# Antibody Fv design against a Sphingobium NTF2 family protein

The target was a nuclear transport factor 2 (NTF2) family protein from Sphingobium, possibly a single domain of it.

Target sequence: MSREESAVEAIRNLKGRYFRVIDTKCFDELHDMLTEDAYFDLDDIVDRGPDGSILAPAQLAELFPGNQPAVVRGRADMVAFITAALSPVISIHHGFTPEIEVEGDSAKAIWPMEDIFFERAPPHGRIRQAYGHYVDVYRREGGVWRIAGQSLSFLHQRWFGKEGQAK

Starting Fv: VH: QVQLVQSGAEVKKPGSSVKVSCKASGYTFTSYHMHWVRQAPGQGLEWIGWILPRSGTTEYNEKFKGKATITADESTNTAYMELSSLRSEDTAVYYCARDYGYSALAYWGQGTLVTVSS VL: DIQMTQSPSTLSASVGDRVTITCRSSQSSPLRRVDNNLEWYQQKPGKAPKLLIYKAKRLLSGVPARFSGSGSGTEFTLTISSLQPDDFATYYCFQVYLFKYTFGQGTKVEVK

The two are predicted to dock like this:
Amino acid sequence: MSREESAVEAIRNLKGRYFRVIDTKCFDELHDMLTEDAYFDLDDIVDRGPDGSILAPAQLAELFPGNQPAVVRGRADMVAFITAALSPVISIHHGFTPEIEVEGDSAKAIWPMEDIFFERAPPHGRIRQAYGHYVDVYRREGGVWRIAGQSLSFLHQRWFGKEGQAK
Amino acid sequence: QVQLVQSGAEVKKPGSSVKVSCKASGYTFTSYHMHWVRQAPGQGLEWIGWILPRSGTTEYNEKFKGKATITADESTNTAYMELSSLRSEDTAVYYCARDYGYSALAYWGQGTLVTVSS
Amino acid sequence: DIQMTQSPSTLSASVGDRVTITCRSSQSSPLRRVDNNLEWYQQKPGKAPKLLIYKAKRLLSGVPARFSGSGSGTEFTLTISSLQPDDFATYYCFQVYLFKYTFGQGTKVEVK
């Protein structure tokens, strides 16, 4: 197996593990999956007002006041953000067959994805389904592949009412 | 309020070295890349490289590998760029800049003119 | 490494003109075509560059609405819908791929 084929397999396993970890709320395991300078680019999923300020989601509006890119930077801040965002919901993240390019100790991938959120409180009403892409960058550090960045975009979202009914 | 304050202009002889400083304030210095960008007289902008101060991790434009060395001192919130074996074509204004998170260089230092002449 | 080519290199224009500047990447791999991490900077003589547009089309706070950006993949455009006296400057595109960064060579917009 070539180094590039081995890297592709490691990256596929890493992203699958990432989805399992965040959905099972084992957030302390994220630390070793991310580079120190990892980022989560959410700028394509925010709603902005006329002055460019973020209106929704509220968590991102609070973190990024004014007109600035909604990018969570740094391993610690990224783990804290994901933990706060996913703790109140039941989340299911699925990635599908990726496109991956490896260049030495760096790589880029595009993951078709969907996510499904349910309320954590019974009766676990469906909140939202979204469909789109993760565009990820990876670095190999000391022989270990880590997520160095994620950019999320949605092609489509469906919101559900209080009882999980489609709106 | 983010501020980047650079060291003053330098006049150097060919073959010597220079170390330009960039003192940061108004944000968590160790959490963002600090970039260095140069501009020779009458020329365009060139990206030199960046450093992540917490880890010392760097990335360079291939053109500047072996020429520029980027470092950071967490205790003083200061990034440095050292240029070695100076030649007249190294005469330029050198800027430091901070990104928002991965790019978008929104915060720039005032620039440091390095002049190399005999 | 990515090469970024701007055109034109110099542009003579009058106040009120519509100005269009193009930035093209040398890389055409499928994954680079979905990368919209392109930025536009304005620079006046003796001053540091000023960020105008990020993510190809997003205006930064305080940037006049006459500026707009478009494009994706390998070709990007900065448009000034009605040139103002304050807009005579040099403009640079800037792109990142795998944590390496490249400026275009610049486009000088000067009075006709």
């Amino acid at each position: 197996m070539s180094r590039e084929e081995s890297a592709v397999e490691a990256i596929r396993n890493l992203k699958g593990r990432y989805f399992r970890v965040i959905d099972t709320k084992c957030f302390d395991e994220l630390h070793d999956m991310l580079t120190e300078d990892a980022y989560f680019d959410l700028d394509d999923i925010v709603d902005r007002g006329p002055d460019g300020s973020i209106l929704a989601p509220a968590q991102l509006a609070e973190l990024f006041p004014g007109n600035q890119p909604a990018v969570v930077r740094g391993r610690a801040d990224m783990v804290a953000f994901i933990t706060a965002a996913l703790s109140p919901v039941i989340s299911i993240h699925h990635g599908f067959t990726p496109e991956i390019e490896v260049e030495g100790d760096s790589a880029k991938a595009i993951w078709p994805m969907e996510d499904i959120f349910f309320e954590r409180a019974p009766p676990h009403g469906r909140i939202r389904q979204a469909y789109g892409h993760y565009v990820d960058v990876y670095r190999r550090e000391g022989g270990v592949w880590r997520i160095a960045g994620q950019s999320l975009s949605f092609l489509h979202q469906r919101w559900f009412g209080k009882e999980g009914q489609a709106k | 309020q983010v501020q980047l304050v650079q060291s003053g202009a330098e006049v150097k002889k060919p073959g010597s070295s220079v170390k330009v400083s960039c003192k940061a304030s108004g944000y968590t210095f160790t959490s963002y890349h600090m970039h260095w960008v140069r501009q020779a007289p009458g020329q365009g902008l060139e990206w030199i490289g960046w450093i992540l101060p917490r880890s010392g991790t760097t990335e360079y434009n291939e053109k500047f590998k072996g020429k520029a060395t980027i470092t950071a001192d967490e205790s003083t919130n200061t990034a440095y760029m050292e240029l070695s074996s100076l030649r007249s074509e190294d005469t330029a204004v050198y800027y430091c800049a901070r990104d928002y998170g991965y790019s978008a260089l929104a915060y720039w230092g005032q620039g440091t003119l390095v002049t190399v002449s005999s | 490494d990515i090469q970024m080519t701007q055109s034109p290199s110099t542009l003579s224009a009058s106040v009120g003109d519509r100005v269009t500047i193009t930035c093209r990447s040398s890389q055409s791999s499928p994954l680079r075509r979905v990368d919209n991490n392109l930025e536009w900077y304005q620079q006046k003589p003796g001053k540091a560059p000023k960020l105008l547009i990020y993510k190809a089309k997003r205006l930064l706070s305080g940037v006049p609405a006459r500026f707009s950006g478009s494009g994706s993949g390998t070709e990007f455009t900065l448009t000034i819908s009605s040139l103002q006296p304050d807009d005579f400057a040099t403009y640079y595109c800037f792109q990142v791929y795998l944590f390496k960064y490249t400026f275009g060579q610049g486009t000088k917009v000067e009075v006709k």

The site spanned strands, loops and helical residues. It was rich in acidic side chains, interspersed with Arg73, Lys108 and nonpolar residues such as Pro69, Val71 and Val137. Binder residues are marked HC (heavy chain) or LC (light chain) and numbered sequentially along each chain; unmarked residues are the target's.

All structures and effects on binding described here were computed, not measured. Each variant was built on and compared with the reference, the best design up to that point.

1. The read on HC H33F + D99I was a large predicted loss in affinity. HC His33 in CDR-H1 had hydrogen-bonded to Asp37 and Arg73, while HC Asp99 in CDR-H3 formed a salt bridge with Arg73. The nonpolar replacements could do neither, and the pose shifted, suggesting that this patch needed polar partners.

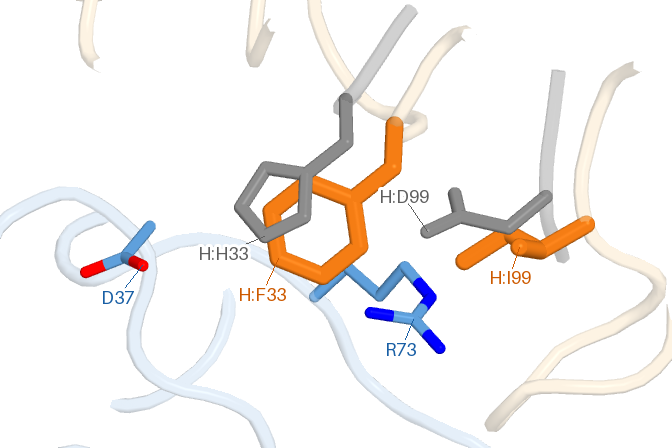
HC H33F + D99I beside Asp37 and Arg73, with old side chains in gray, new ones in orange and target residues in blue. Only one of the repeated predictions is pictured each time, with dashes for its possible hydrogen bonds; the text goes by what most predictions agree on, which may be fewer bonds.

2. Swapping in HC L52Y gave a stronger predicted binder, which became the reference. Like leucine, the CDR-H2 tyrosine lay against Glu36 and Asp37, perhaps covering them more fully with its ring. Nearby changes were mixed: HC Ser55 reached Glu36, but HC Arg54 lost its salt bridge there.

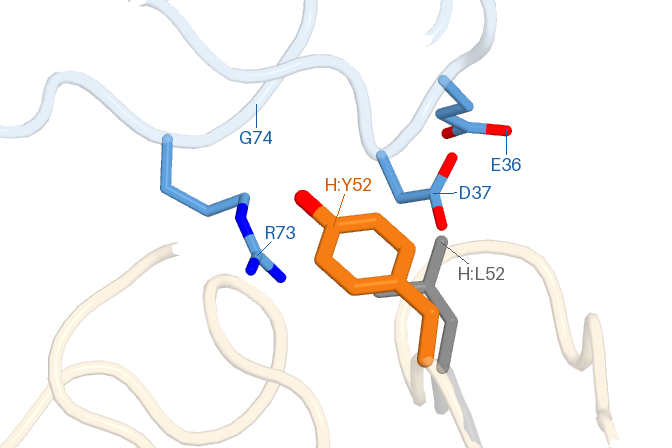
HC L52Y with Glu36, Asp37, Arg73 and Gly74.

3. In the LC R32A + L98K variant, the modelled interaction was greatly weakened. LC Arg32 had no stable contact in the reference, which pointed toward the CDR-L3 substitution. LC Leu98 had nestled against Glu103, Ser106, Ala107 and Lys108. Lysine traded that packing for salt bridges to Glu101 and Glu103, apparently a poor exchange.

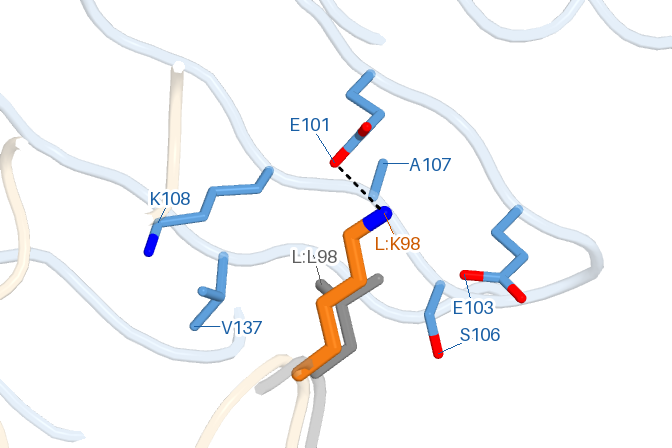
LC L98K with Glu101, Glu103, Ser106, Ala107, Lys108 and Val137.

4. Predicted binding after LC D35N + Y97W was better than that of the reference, and both were carried forward. LC Asn35 gave up the aspartate's salt bridge to Lys108. In CDR-L3, LC Trp97 stayed against Lys108, added packing with Glu103 and hydrogen-bonded to it in place of Glu101. The broader ring may have outweighed the lost charge pair, though neither substitution was tried alone.

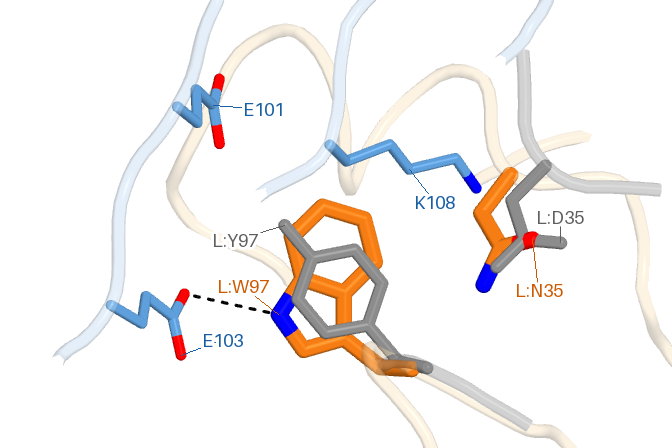
LC D35N + Y97W with Glu101, Glu103 and Lys108.

5. In this binder, HC Y102P did not appreciably alter predicted binding and was not kept. HC Tyr102 in CDR-H3 had touched Tyr39, Asp41 and Val71 and hydrogen-bonded to Asp41. Proline retained only Tyr39, so the other contacts seemed dispensable, or were offset by a new hydrogen bond from LC Arg58 to the Asp43 backbone.

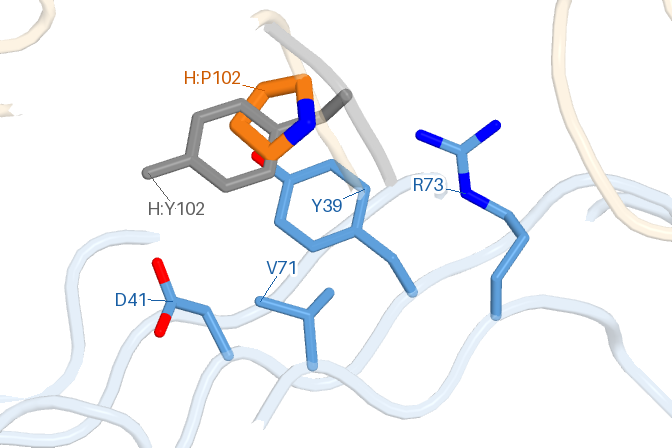
HC Y102P with Tyr39, Asp41, Val71 and Arg73.

6. For LC K55Y + W97E, the prediction was a steep drop in affinity. In CDR-L2, tyrosine hydrogen-bonded to Asp41 but lacked the lysine's salt bridges to Asp41 and Asp44, and LC Arg58 also lost its pairing with Asp44. LC Glu97 paired with Lys108 but surrendered the tryptophan's packing. Both substitutions made the binder more negative, probably a liability against this acidic surface.

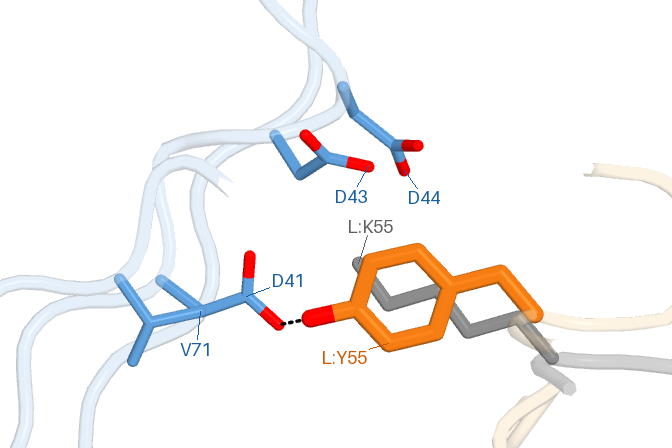
LC K55Y with Asp41, Asp43, Asp44 and Val71.

7. With HC Y52F + Y102P swapped in, the Fv was predicted to bind much like the reference, which stayed. HC Phe52 preserved the tyrosine's contacts with Glu36, Asp37 and Arg73, suggesting that the hydroxyl contributed little. HC Pro102 again touched only Tyr39.

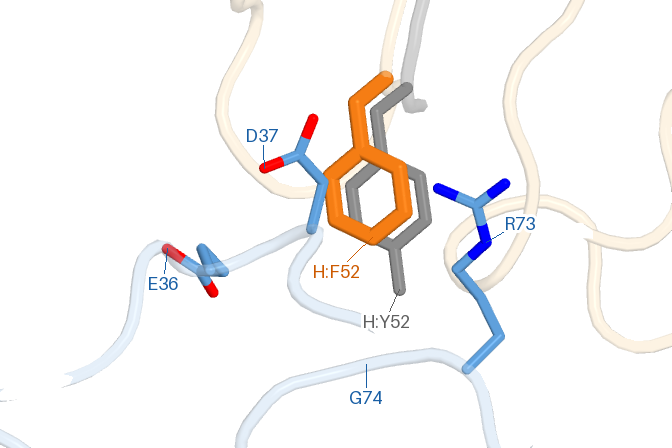
HC Y52F with Glu36, Asp37, Arg73 and Gly74.

8. In the HC S31K + G101S variant, the computed interaction was strengthened, making it the new reference. HC Ser31 in CDR-H1 had only grazed Arg73, whereas lysine made a backbone hydrogen bond with it and a salt bridge to Asp77. HC Ser101 kept the glycine's backbone hydrogen bond to Arg73 and added packing against Pro69 and Val71. Either could have driven the gain.

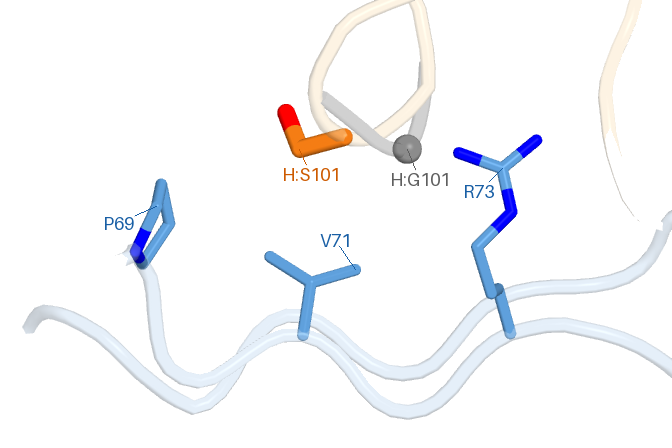
HC G101S with Pro69, Val71 and Arg73.

9. Modelled binding after HC Y102E + LC L98V was worse than that of the reference. HC Glu102 hydrogen-bonded to Tyr39 but lost Asp41 and Val71, and the shorter LC Val98 no longer reached Glu103 or Ala107. Since proline had shed the same HC contacts harmlessly, the added negative charge or the reduced LC packing was the likelier cause.

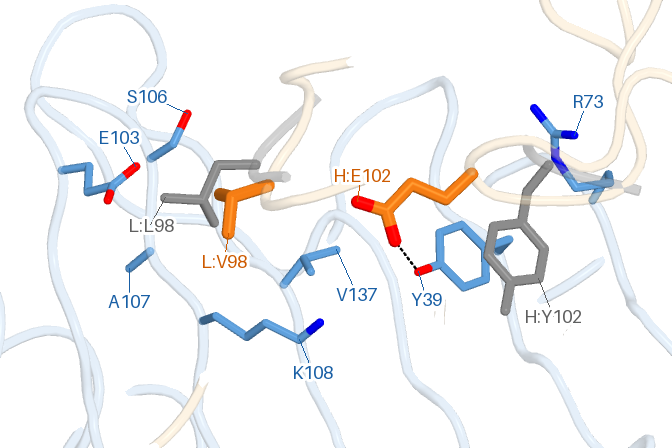
HC Y102E + LC L98V with Tyr39, Arg73, Glu103, Ser106, Ala107, Lys108 and Val137.

10. HC S101Y + Y102D reduced predicted binding. The bulky HC Tyr101 touched Val71 but lost Pro69 and the backbone hydrogen bond to Arg73. HC Asp102 kept only Tyr39 and put a carboxylate where tyrosine had met Asp41. Crowding and charge repulsion were both plausible explanations.

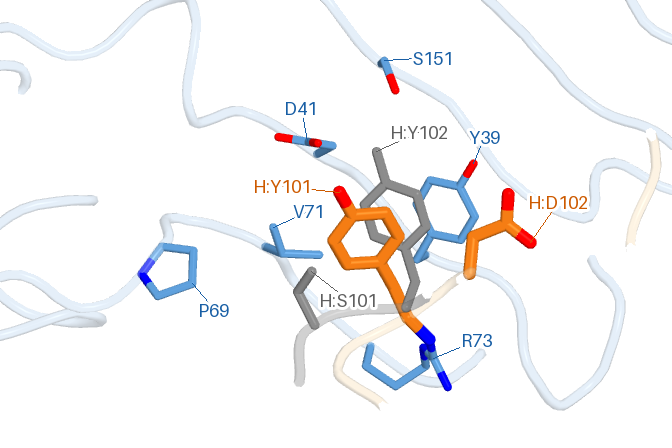
HC S101Y + Y102D with Tyr39, Asp41, Pro69, Val71, Arg73 and Ser151.

11. The read on HC Y52F alone was no real difference in predicted affinity, and tyrosine was retained. Either ring rested against Glu36 and Asp37, supporting the idea that the earlier gain over leucine came from the aromatic surface.

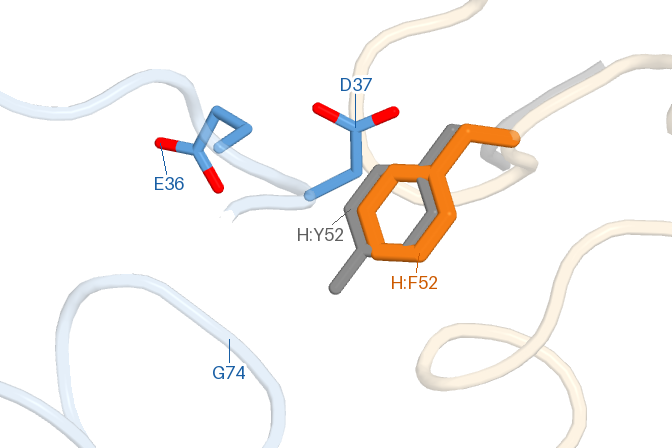
HC Y52F with Glu36, Asp37 and Gly74.

12. Introducing HC S101P + LC R58K left modelled binding level with the unchanged reference. Proline matched the serine's contacts with Pro69, Val71 and Arg73, and lysine matched the arginine's salt bridges to Asp43 and Asp44. Compactness at the first position and positive charge at the second appeared sufficient.

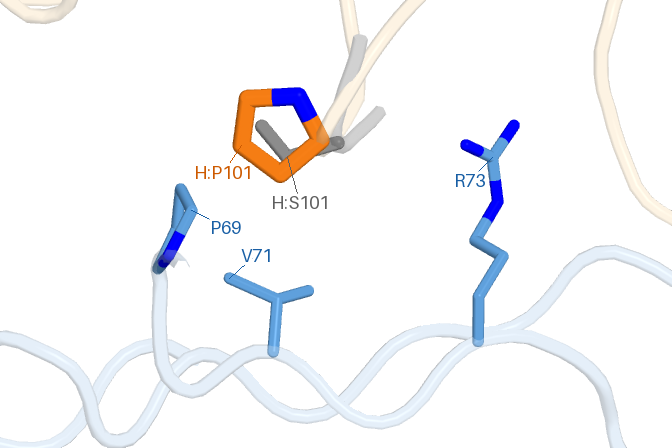
HC S101P with Pro69, Val71 and Arg73.

13. In the LC S29G variant, the predicted interaction was preserved, and the reference stood. Glycine removed a CDR-L1 hydrogen bond to Glu101. That bond evidently added little, as is common where water can substitute.

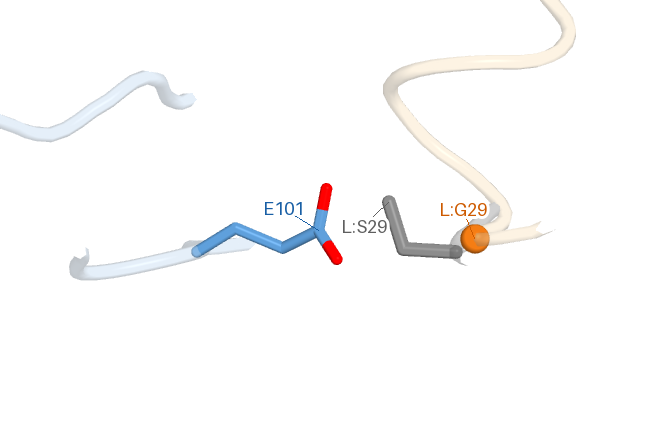
LC S29G with Glu101.

14. Computed binding after HC S101N + LC F99V fell below that of the reference. LC Phe99 in CDR-L3 had spread across Ser106, Val137, Tyr138, Arg139 and Ala148, while valine reached only Arg139. HC Asn101 kept Pro69 but lost Val71 and the backbone hydrogen bond to Arg73. Either loss could account for the decline.

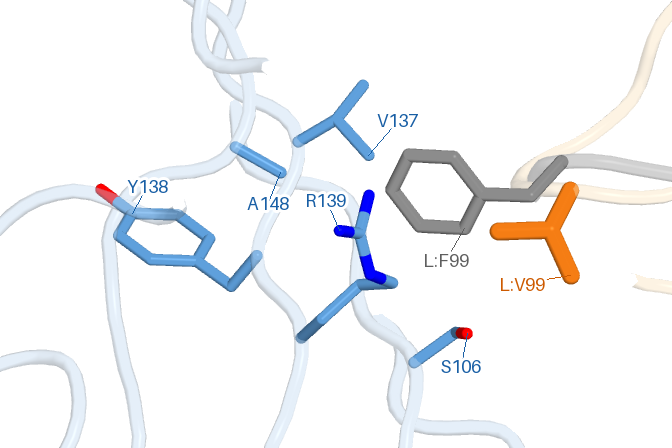
LC F99V with Ser106, Val137, Tyr138, Arg139 and Ala148.

15. In this binder, HC D99G + Y102K lowered predicted affinity. Glycine abolished the salt bridge to Arg73, and the Fv adopted a different pose, in which HC Lys102 paired with Asp41 and Asp44. As in variant 1, removal of HC Asp99 accompanied a moved binder, suggesting that it anchored the pose.

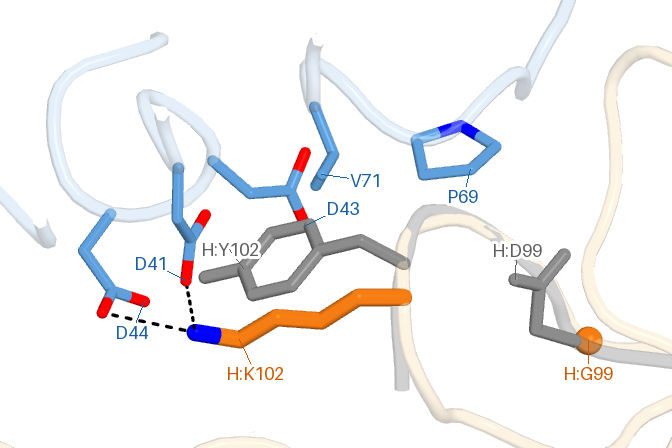
HC D99G + Y102K with Asp41, Asp43, Asp44, Pro69 and Val71, the old binder laid onto the new pose.

16. For HC R54K + Y102P, predicted affinity was essentially unchanged, and neither was kept. HC Lys54 formed a salt bridge with Glu36, which arginine had merely touched. HC Pro102 contacted Tyr39 and Val71 but lost Asp41. The new charge pair brought no evident net benefit.

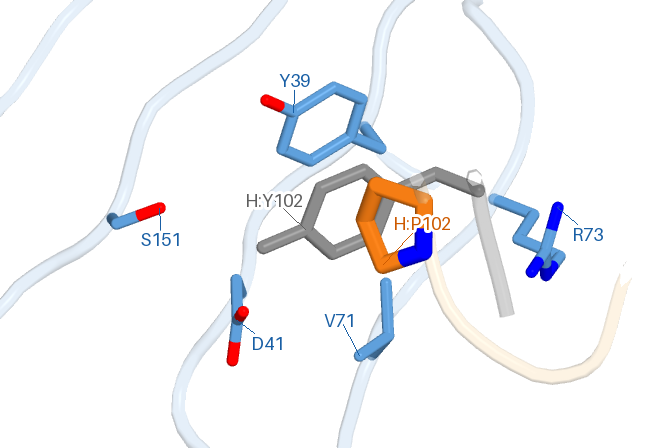
HC Y102P with Tyr39, Asp41, Val71, Arg73 and Ser151.

The best design was variant 8, carrying HC S31K + L52Y + G101S and LC D35N + Y97W. It was predicted to bind far better than the starting Fv, with a confidently modelled interface.

Final Fv: VH: QVQLVQSGAEVKKPGSSVKVSCKASGYTFTKYHMHWVRQAPGQGLEWIGWIYPRSGTTEYNEKFKGKATITADESTNTAYMELSSLRSEDTAVYYCARDYSYSALAYWGQGTLVTVSS VL: DIQMTQSPSTLSASVGDRVTITCRSSQSSPLRRVNNNLEWYQQKPGKAPKLLIYKAKRLLSGVPARFSGSGSGTEFTLTISSLQPDDFATYYCFQVWLFKYTFGQGTKVEVK

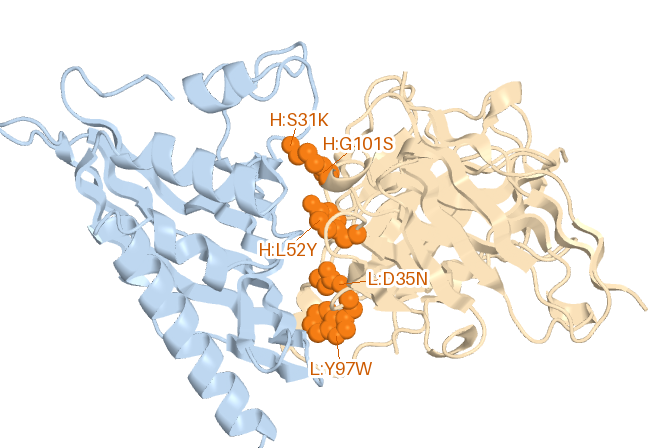
The final complex, with the target in pale blue, the binder in pale orange and side chains that differ from the start as orange spheres.

Although most substitutions were assessed in pairs, the predictions favored a consistent arrangement. Around Asp37 and Arg73, they favored polar HC His33 and acidic HC Asp99, plus a compact residue at HC 101 that preserved the backbone hydrogen bond. An aromatic ring at HC 52 suited Glu36 and Asp37. Positive charges at HC 31, LC 55 and LC 58 complemented Asp77, Asp41, Asp43 and Asp44. Across the strands, the models favored substantial hydrophobic side chains at LC Trp97, Leu98 and Phe99. LC 29 tolerated glycine and HC 102 tolerated proline. The changes to avoid, on these predictions, were removing HC Asp99, placing acids at HC 102, and shrinking the CDR-L3 side chains or exchanging their packing for salt bridges.